Student: The target is a nucleotidyltransferase substrate binding protein of the HI0074 family, from Betaproteobacteria: MAELNFDALKLSIAALEQGLEEHAQYPQLLTVRDGVIQRFEVAVDISQKLIRRVLQEVYQMEPARIAKNAMREAAGMALIADAERWIGHVNARNETSHIYDASKANAIFERIPGFLPDSTRPKTASSVWMCAWTAKRRG

The starting design is a 66-residue minibinder: SLEKMKKGMAEMVSKQFGEEDKGKSEEEIEAKVFSILMEVVGNFLPQEQFFAVADAAFERVAADLN

Folding the sequences together gives this model.
Amino acid sequence: MAELNFDALKLSIAALEQGLEEHAQYPQLLTVRDGVIQRFEVAVDISQKLIRRVLQEVYQMEPARIAKNAMREAAGMALIADAERWIGHVNARNETSHIYDASKANAIFERIPGFLPDSTRPKTASSVWMCAWTAKRRG
Amino acid sequence: SLEKMKKGMAEMVSKQFGEEDKGKSEEEIEAKVFSILMEVVGNFLPQEQFFAVADAAFERVAADLN
């Protein structure tokens, strides 16, 4: 059975978070900002691949080739909460080829903090949710 | 829709259980169900929807293990 592997997503999110912390210390360094943008690109790409694999492997769907349609399919299956937010993340990722354009680089950068809550949850959520779920089941 | 998510995930989770799991306690089954779902959809679903999916998956596994 093919295994769905989320380790790459977790690592890419951690790298993105570290980059954002580093940028907060050195906001004037364009190389740091550009590193954050590149880590965002990687994280969005991995997220899209995983979303598409869930549609294929769990739901036996052929995800649409166009990313915006695939995100709408995923939202229709309740796999993601908000298709338009994910379409926005994909659009921002597609603009990363224009990072040398200062206004575009700034626009991409401003979206990045909004991507984190859509693609991950706090590390402590797993244990907290497990306890809450089992308590609710038994209550 | 949430109903399609619950059905698909419950089926996927149950397929991860086999004969080696028939002796598991309720707590062991809960832990394995939760772990599988957290890896697949834990990054994407809000807590309330995650719990609904986890409930459906647990019920399916419990029925399938007999």

Where do they meet?

Tutor: Binder helix 1 lies against target V58, Y59 and M77, and the loop after helix 2 reaches a hydrophobic pocket around target F6, I51 and L79. Helices 2 and 3 cover target W129 and W133, beside R137 and R138. All structures and binding effects here are computed, and none is measured. Each trial alters the template, the best design so far.

Student: The first trial is F to V at position 50, where the ring rests on target W129. Would it be worth keeping?

Tutor: Not especially; predicted binding barely changes, so the template stays. Valine still reaches W129, suggesting the ring is dispensable.

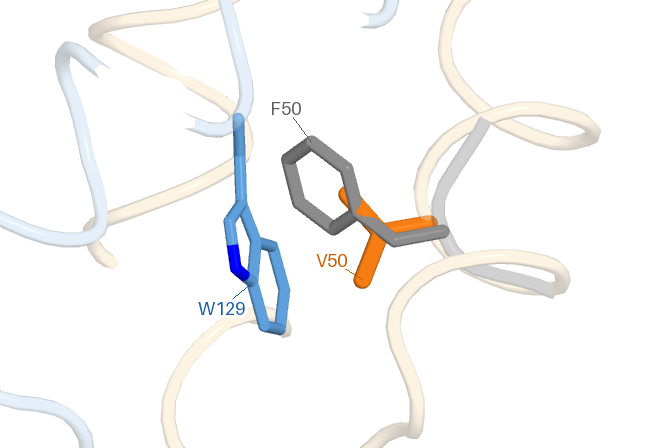
F to V at position 50 beside target W129, with the old side chain gray, the new one orange and the target blue. These views use one predicted model apiece and draw its polar contacts as dashes; only those that persist from model to model count as bonds in the text.

Student: Binder E30 touches target W133 and T134 and forms salt bridges with R137 and R138. What is expected from E to Y at position 30, plus F to R at position 50, beside target W129?

Tutor: Probably greatly diminished binding, with no reliable placement of the binder. Removing an acid and adding a base near target arginines may be unfavorable, but neither swap is isolated.

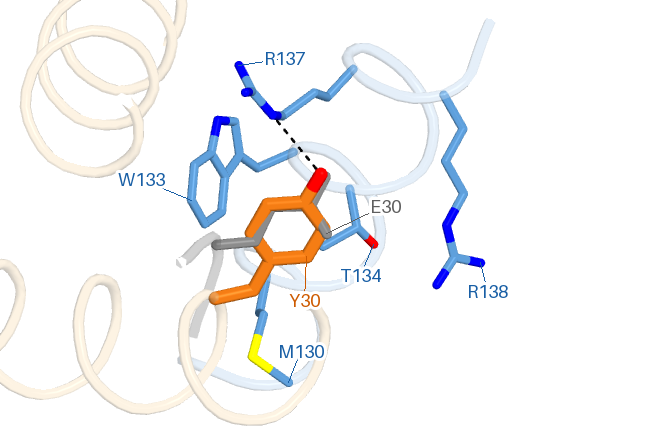
E to Y at position 30, with target W133, R137 and R138.

Student: Binder N43 touches target L9 and hydrogen-bonds to the S119 backbone, while binder Q47 meets target W129. Give a verdict on N to R at position 43 with Q to D at position 47: tighter, looser or the same?

Tutor: Looser, by prediction. The binding geometry is too uncertain to show why.

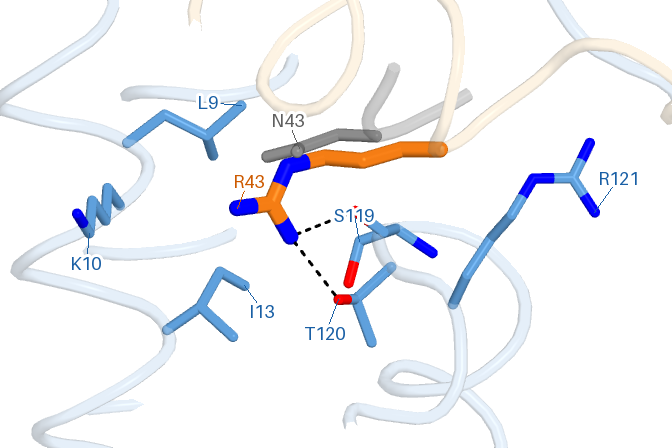
N to R at position 43, with target L9, S119 and R121.

Student: Binder D55 hydrogen-bonds to target W133. Is D to L at position 55 predicted to improve on the template?

Tutor: No, a step backward. No dependable pose emerges, but leucine's side chain cannot make that hydrogen bond, which may matter.

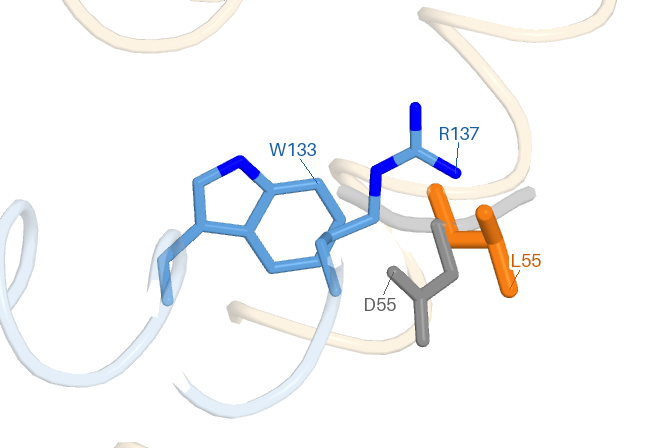
D to L at position 55, with target W133 and R137.

Student: Binder M12 only grazes target V58. If M to W at position 12 were adopted, would it be worth keeping?

Tutor: Yes, predicted binding improves, and this becomes the template. W12 lies against target L4 and V58, so the broad ring probably covers hydrophobic surface that methionine misses. Binder E27 also gains a salt bridge to target R138.

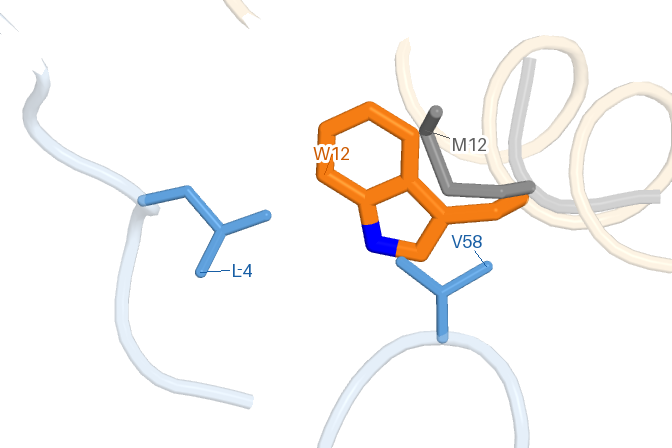
M to W at position 12, with target L4 and V58.

Student: Binder E30 pairs with target R137 and R138, and binder V41 brushes target L79. What is the expected outcome of E to D at position 30 with V to E at position 41?

Tutor: Probably diminished binding. D30 keeps both salt bridges, but binder E26 and E27 lose theirs, and E41 only skims target Y59 and L79. The shorter acid, a charge beside hydrophobic surface, or both could be responsible.

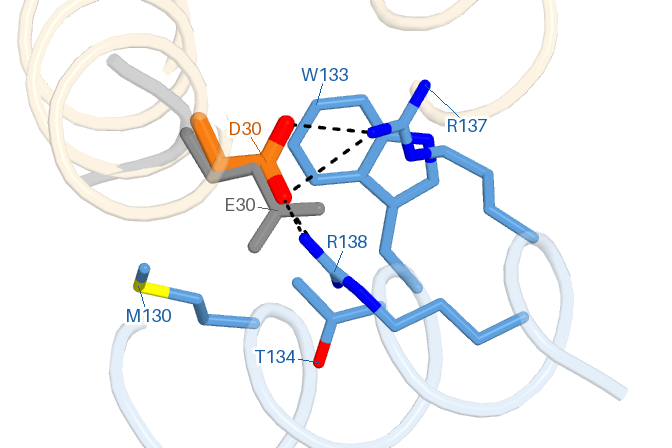
E to D at position 30, with target W133, R137 and R138.

Student: Binder K4 leans on target M77. Is K to Q at position 4 tighter, looser or the same?

Tutor: About the same in the model, so it is left out. Glutamine keeps that contact, which apparently needs no positive charge.

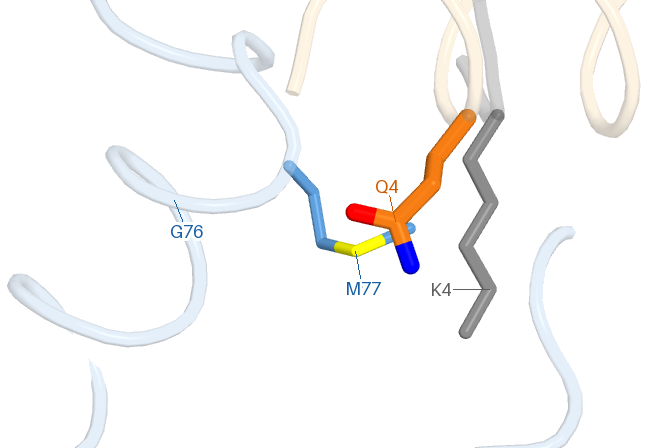
K to Q at position 4, with target G76 and M77.

Student: Binder F58 sits against target W133 and R137. Is F to M at position 58 a predicted improvement?

Tutor: No, roughly equal, and the template stays. Methionine touches the same pair, so a flexible hydrophobic chain seems able to stand in for the ring.

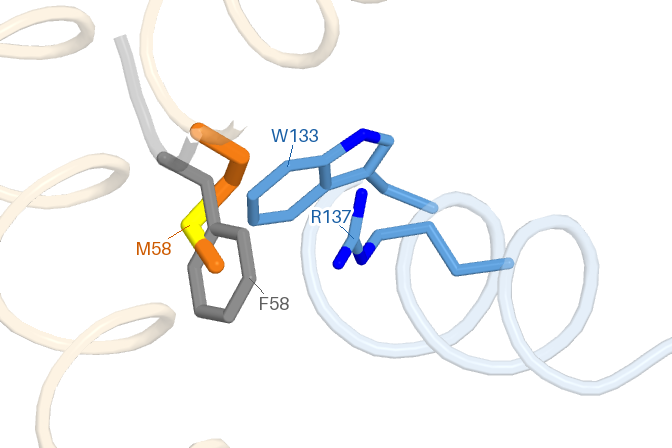
F to M at position 58, with target W133 and R137.

Student: Binder G8 scarcely reaches target V58 and Y59, while binder N43 contacts target L9 and S119 through R121. Would G to W at position 8 with N to Q at position 43 be worth keeping?

Tutor: No, predicted binding declines. W8 meets target R53 and E57, and Q43 hydrogen-bonds to the target D118 backbone. The binder shifts, losing its hydrogen bonds to target G76 and Y59. The new bulk may displace helix 1, though either swap could contribute.

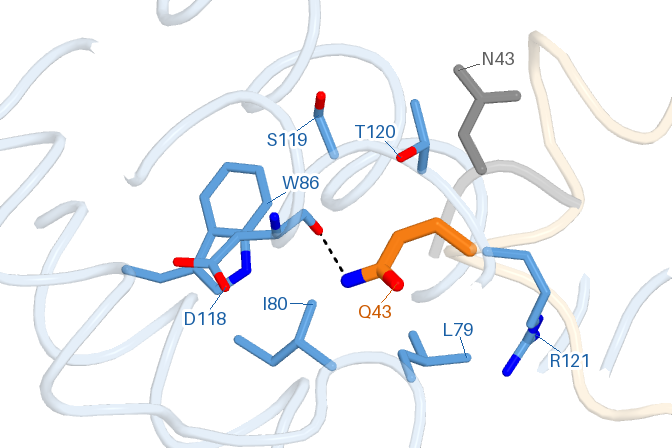
N to Q at position 43, with target D118, S119 and T120.

Student: Binder E39 touches target F6 and pairs with K10, close to the like-charged D7. Binder V40 touches target L4 and F6. What is expected from E to W at position 39 with V to Y at position 40?

Tutor: Probably unchanged binding, so neither is kept. W39 rests on target N5 and F6, while Y40 reaches target V54 and V58 and hydrogen-bonds to E57. Losing the salt bridge, and binder W12's contact with target L4, may offset those gains.

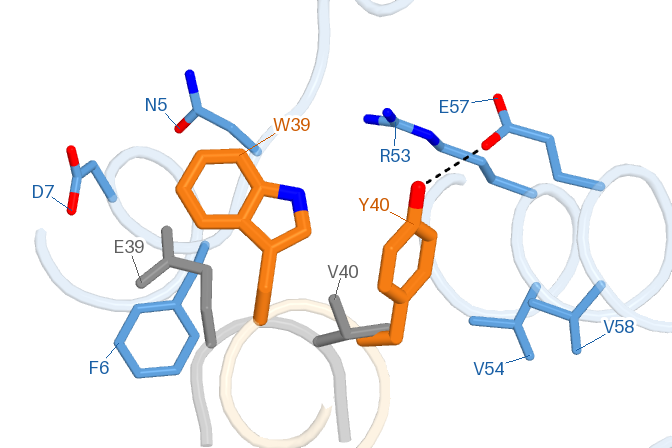
V to Y at position 40 and E to W at position 39, with target F6, V54, E57 and V58.

Student: What is the verdict on D to Y at position 55, replacing the acid that hydrogen-bonds to target W133?

Tutor: Looser, the model says. Tyrosine touches W133 without the hydrogen bond, and binder E26 and E30 each lose a salt bridge. Together with the leucine result, this suggests the position prefers a small acid to hydrophobic bulk.

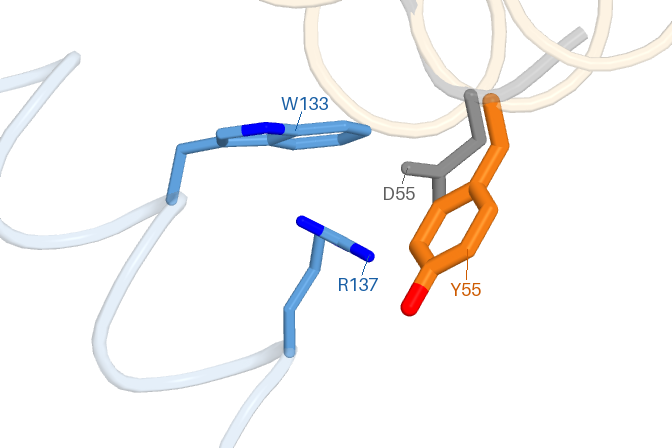
D to Y at position 55, with target W133 and R137.

Student: Binder M9 touches target V58, and binder E30 bridges to target R137 and R138. Is M to Y at position 9 with E to K at position 30 predicted to beat the template?

Tutor: No, a large step backward, without a trustworthy pose. Lysine plausibly repels the arginines. Every trial changing E30 so far fares worse, though each includes a second swap.

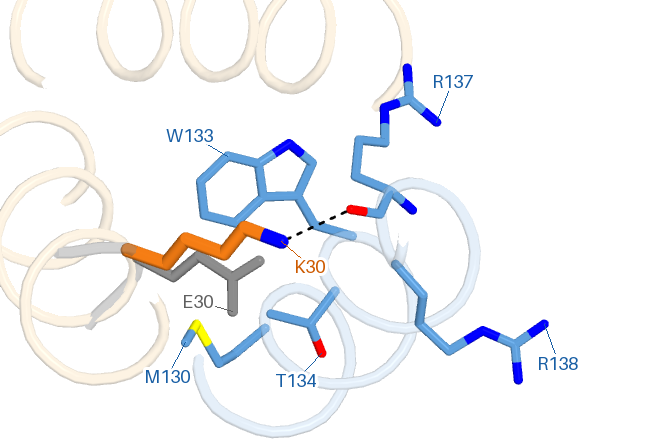
E to K at position 30, with target W133, R137 and R138.

Student: Binder M5 lies against target Y59, A78 and L79, with a backbone hydrogen bond to Y59. Would M to L at position 5 be worth adopting?

Tutor: Not especially; predicted binding hardly moves. Leucine keeps all of these but the L79 contact, which therefore seems to add little.

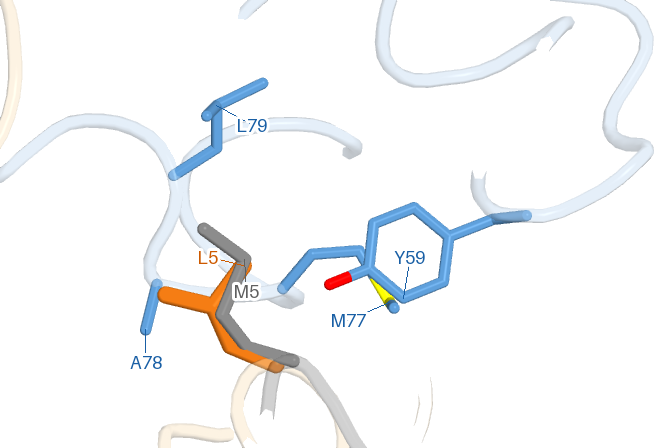
M to L at position 5, with target Y59, A78 and L79.

Student: Binder Q47 rests on target W129. What should we expect from Q to K at position 47?

Tutor: Probably unchanged binding, leaving the template as it is. Lysine also lies on the ring, presumably because both side chains offer it a stretch of hydrocarbon.

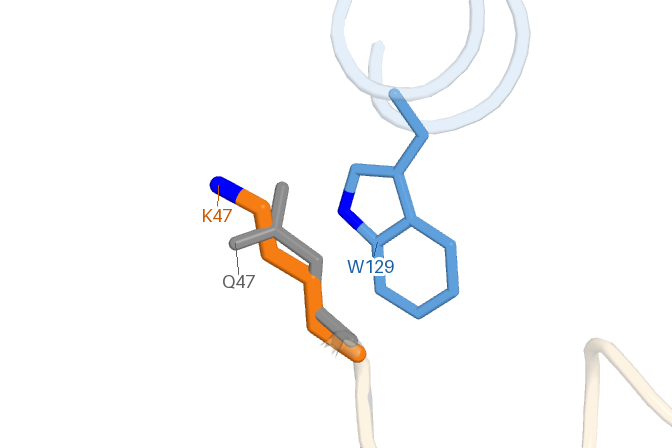
Q to K at position 47, with target W129.

Student: Binder M5 contacts target Y59, A78 and L79, while binder F44 sits among target F6, L9, I51 and W86. Is M to N at position 5 with F to W at position 44 tighter, looser or the same?

Tutor: Tighter, by prediction, and both enter the template. Binder N5 hydrogen-bonds to target Y59 and the backbones of M77 and A78. W44 keeps target F6 and I51, trading L9 and W86 for L50, V54, L79 and I80. A fuller pocket and the added hydrogen bonds could both help, but their shares cannot be separated.

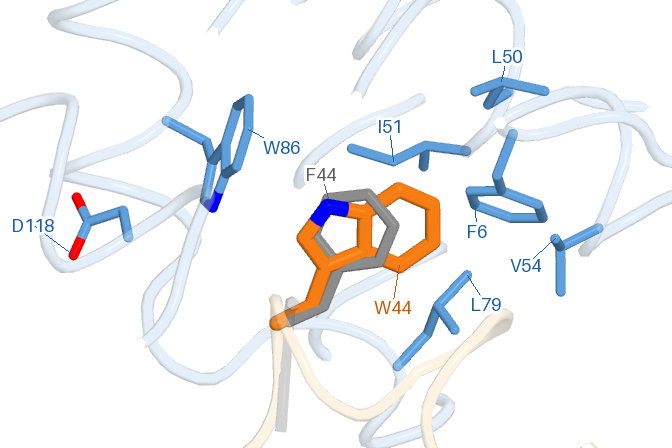
F to W at position 44, with target F6, L50, I51, V54 and L79.

Student: Binder F58 still touches target W133 and R137. On this template, is F to M at position 58 predicted to be an improvement?

Tutor: Yes, and it is carried forward. Methionine keeps the same partners, while binder D55 gains a salt bridge to target R137 and binder V40 gains contact with target L4. Since the same swap is neutral on the earlier template, its benefit seems to depend on the rest of the design.

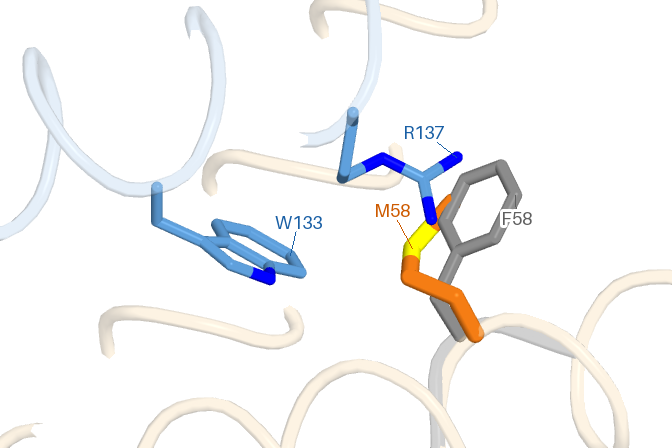
F to M at position 58, with target W133 and R137.

Student: Binder A54 lies against target W133. Would A to V at position 54 be worth keeping?

Tutor: No, predicted binding declines. Valine still touches W133, but binder D55 loses its salt bridge to target R137. The branched side chain may crowd a closely fitted patch.

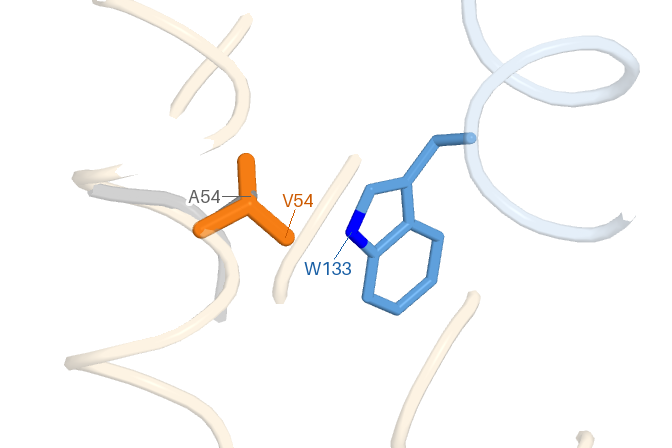
A to V at position 54, with target W133.

Student: Which design is best overall?

Tutor: The one carrying N5, W12, W44 and M58. It is predicted to bind far better than the start, with a confidently modelled interface: SLEKNKKGMAEWVSKQFGEEDKGKSEEEIEAKVFSILMEVVGNWLPQEQFFAVADAAMERVAADLN

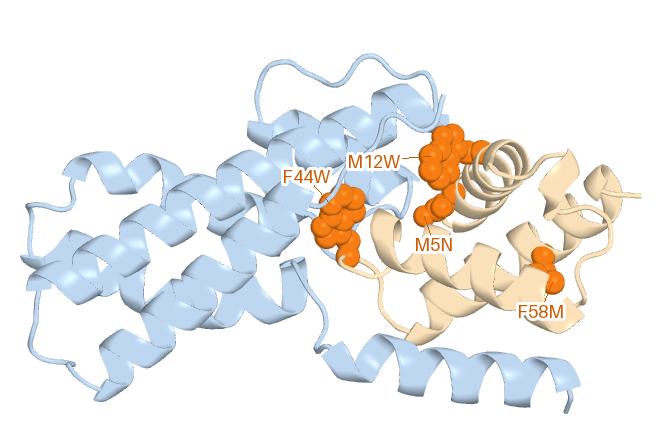
The final complex, with the target pale blue, the binder pale orange and the changed side chains as orange spheres.

Student: What does this target want from a binder?

Tutor: The predictions favor large aromatics on its hydrophobic patches: binder W12 over target L4 and V58, and binder W44 in the pocket by target F6 and I51. Support for W44 is shared with binder N5, a small hydrogen-bonding residue beside target Y59.

Over target W129 and W133, they favor a hydrophobic face, with a small alanine at binder position 54 and, in the final context, methionine at 58. Binder F34, M38 and F51 also form that face, though no trial varies them. Beside target R137 and R138, they favor acids, notably binder E30 and D55.

Binder positions 4, 47 and 50 tolerate the single swaps tried. The predictions argue against hydrophobic bulk at 54 and 55 and, on the weaker evidence of paired swaps, against replacing E30 or N43, enlarging G8, or putting a charge at 41, 50 or, if negative, 47.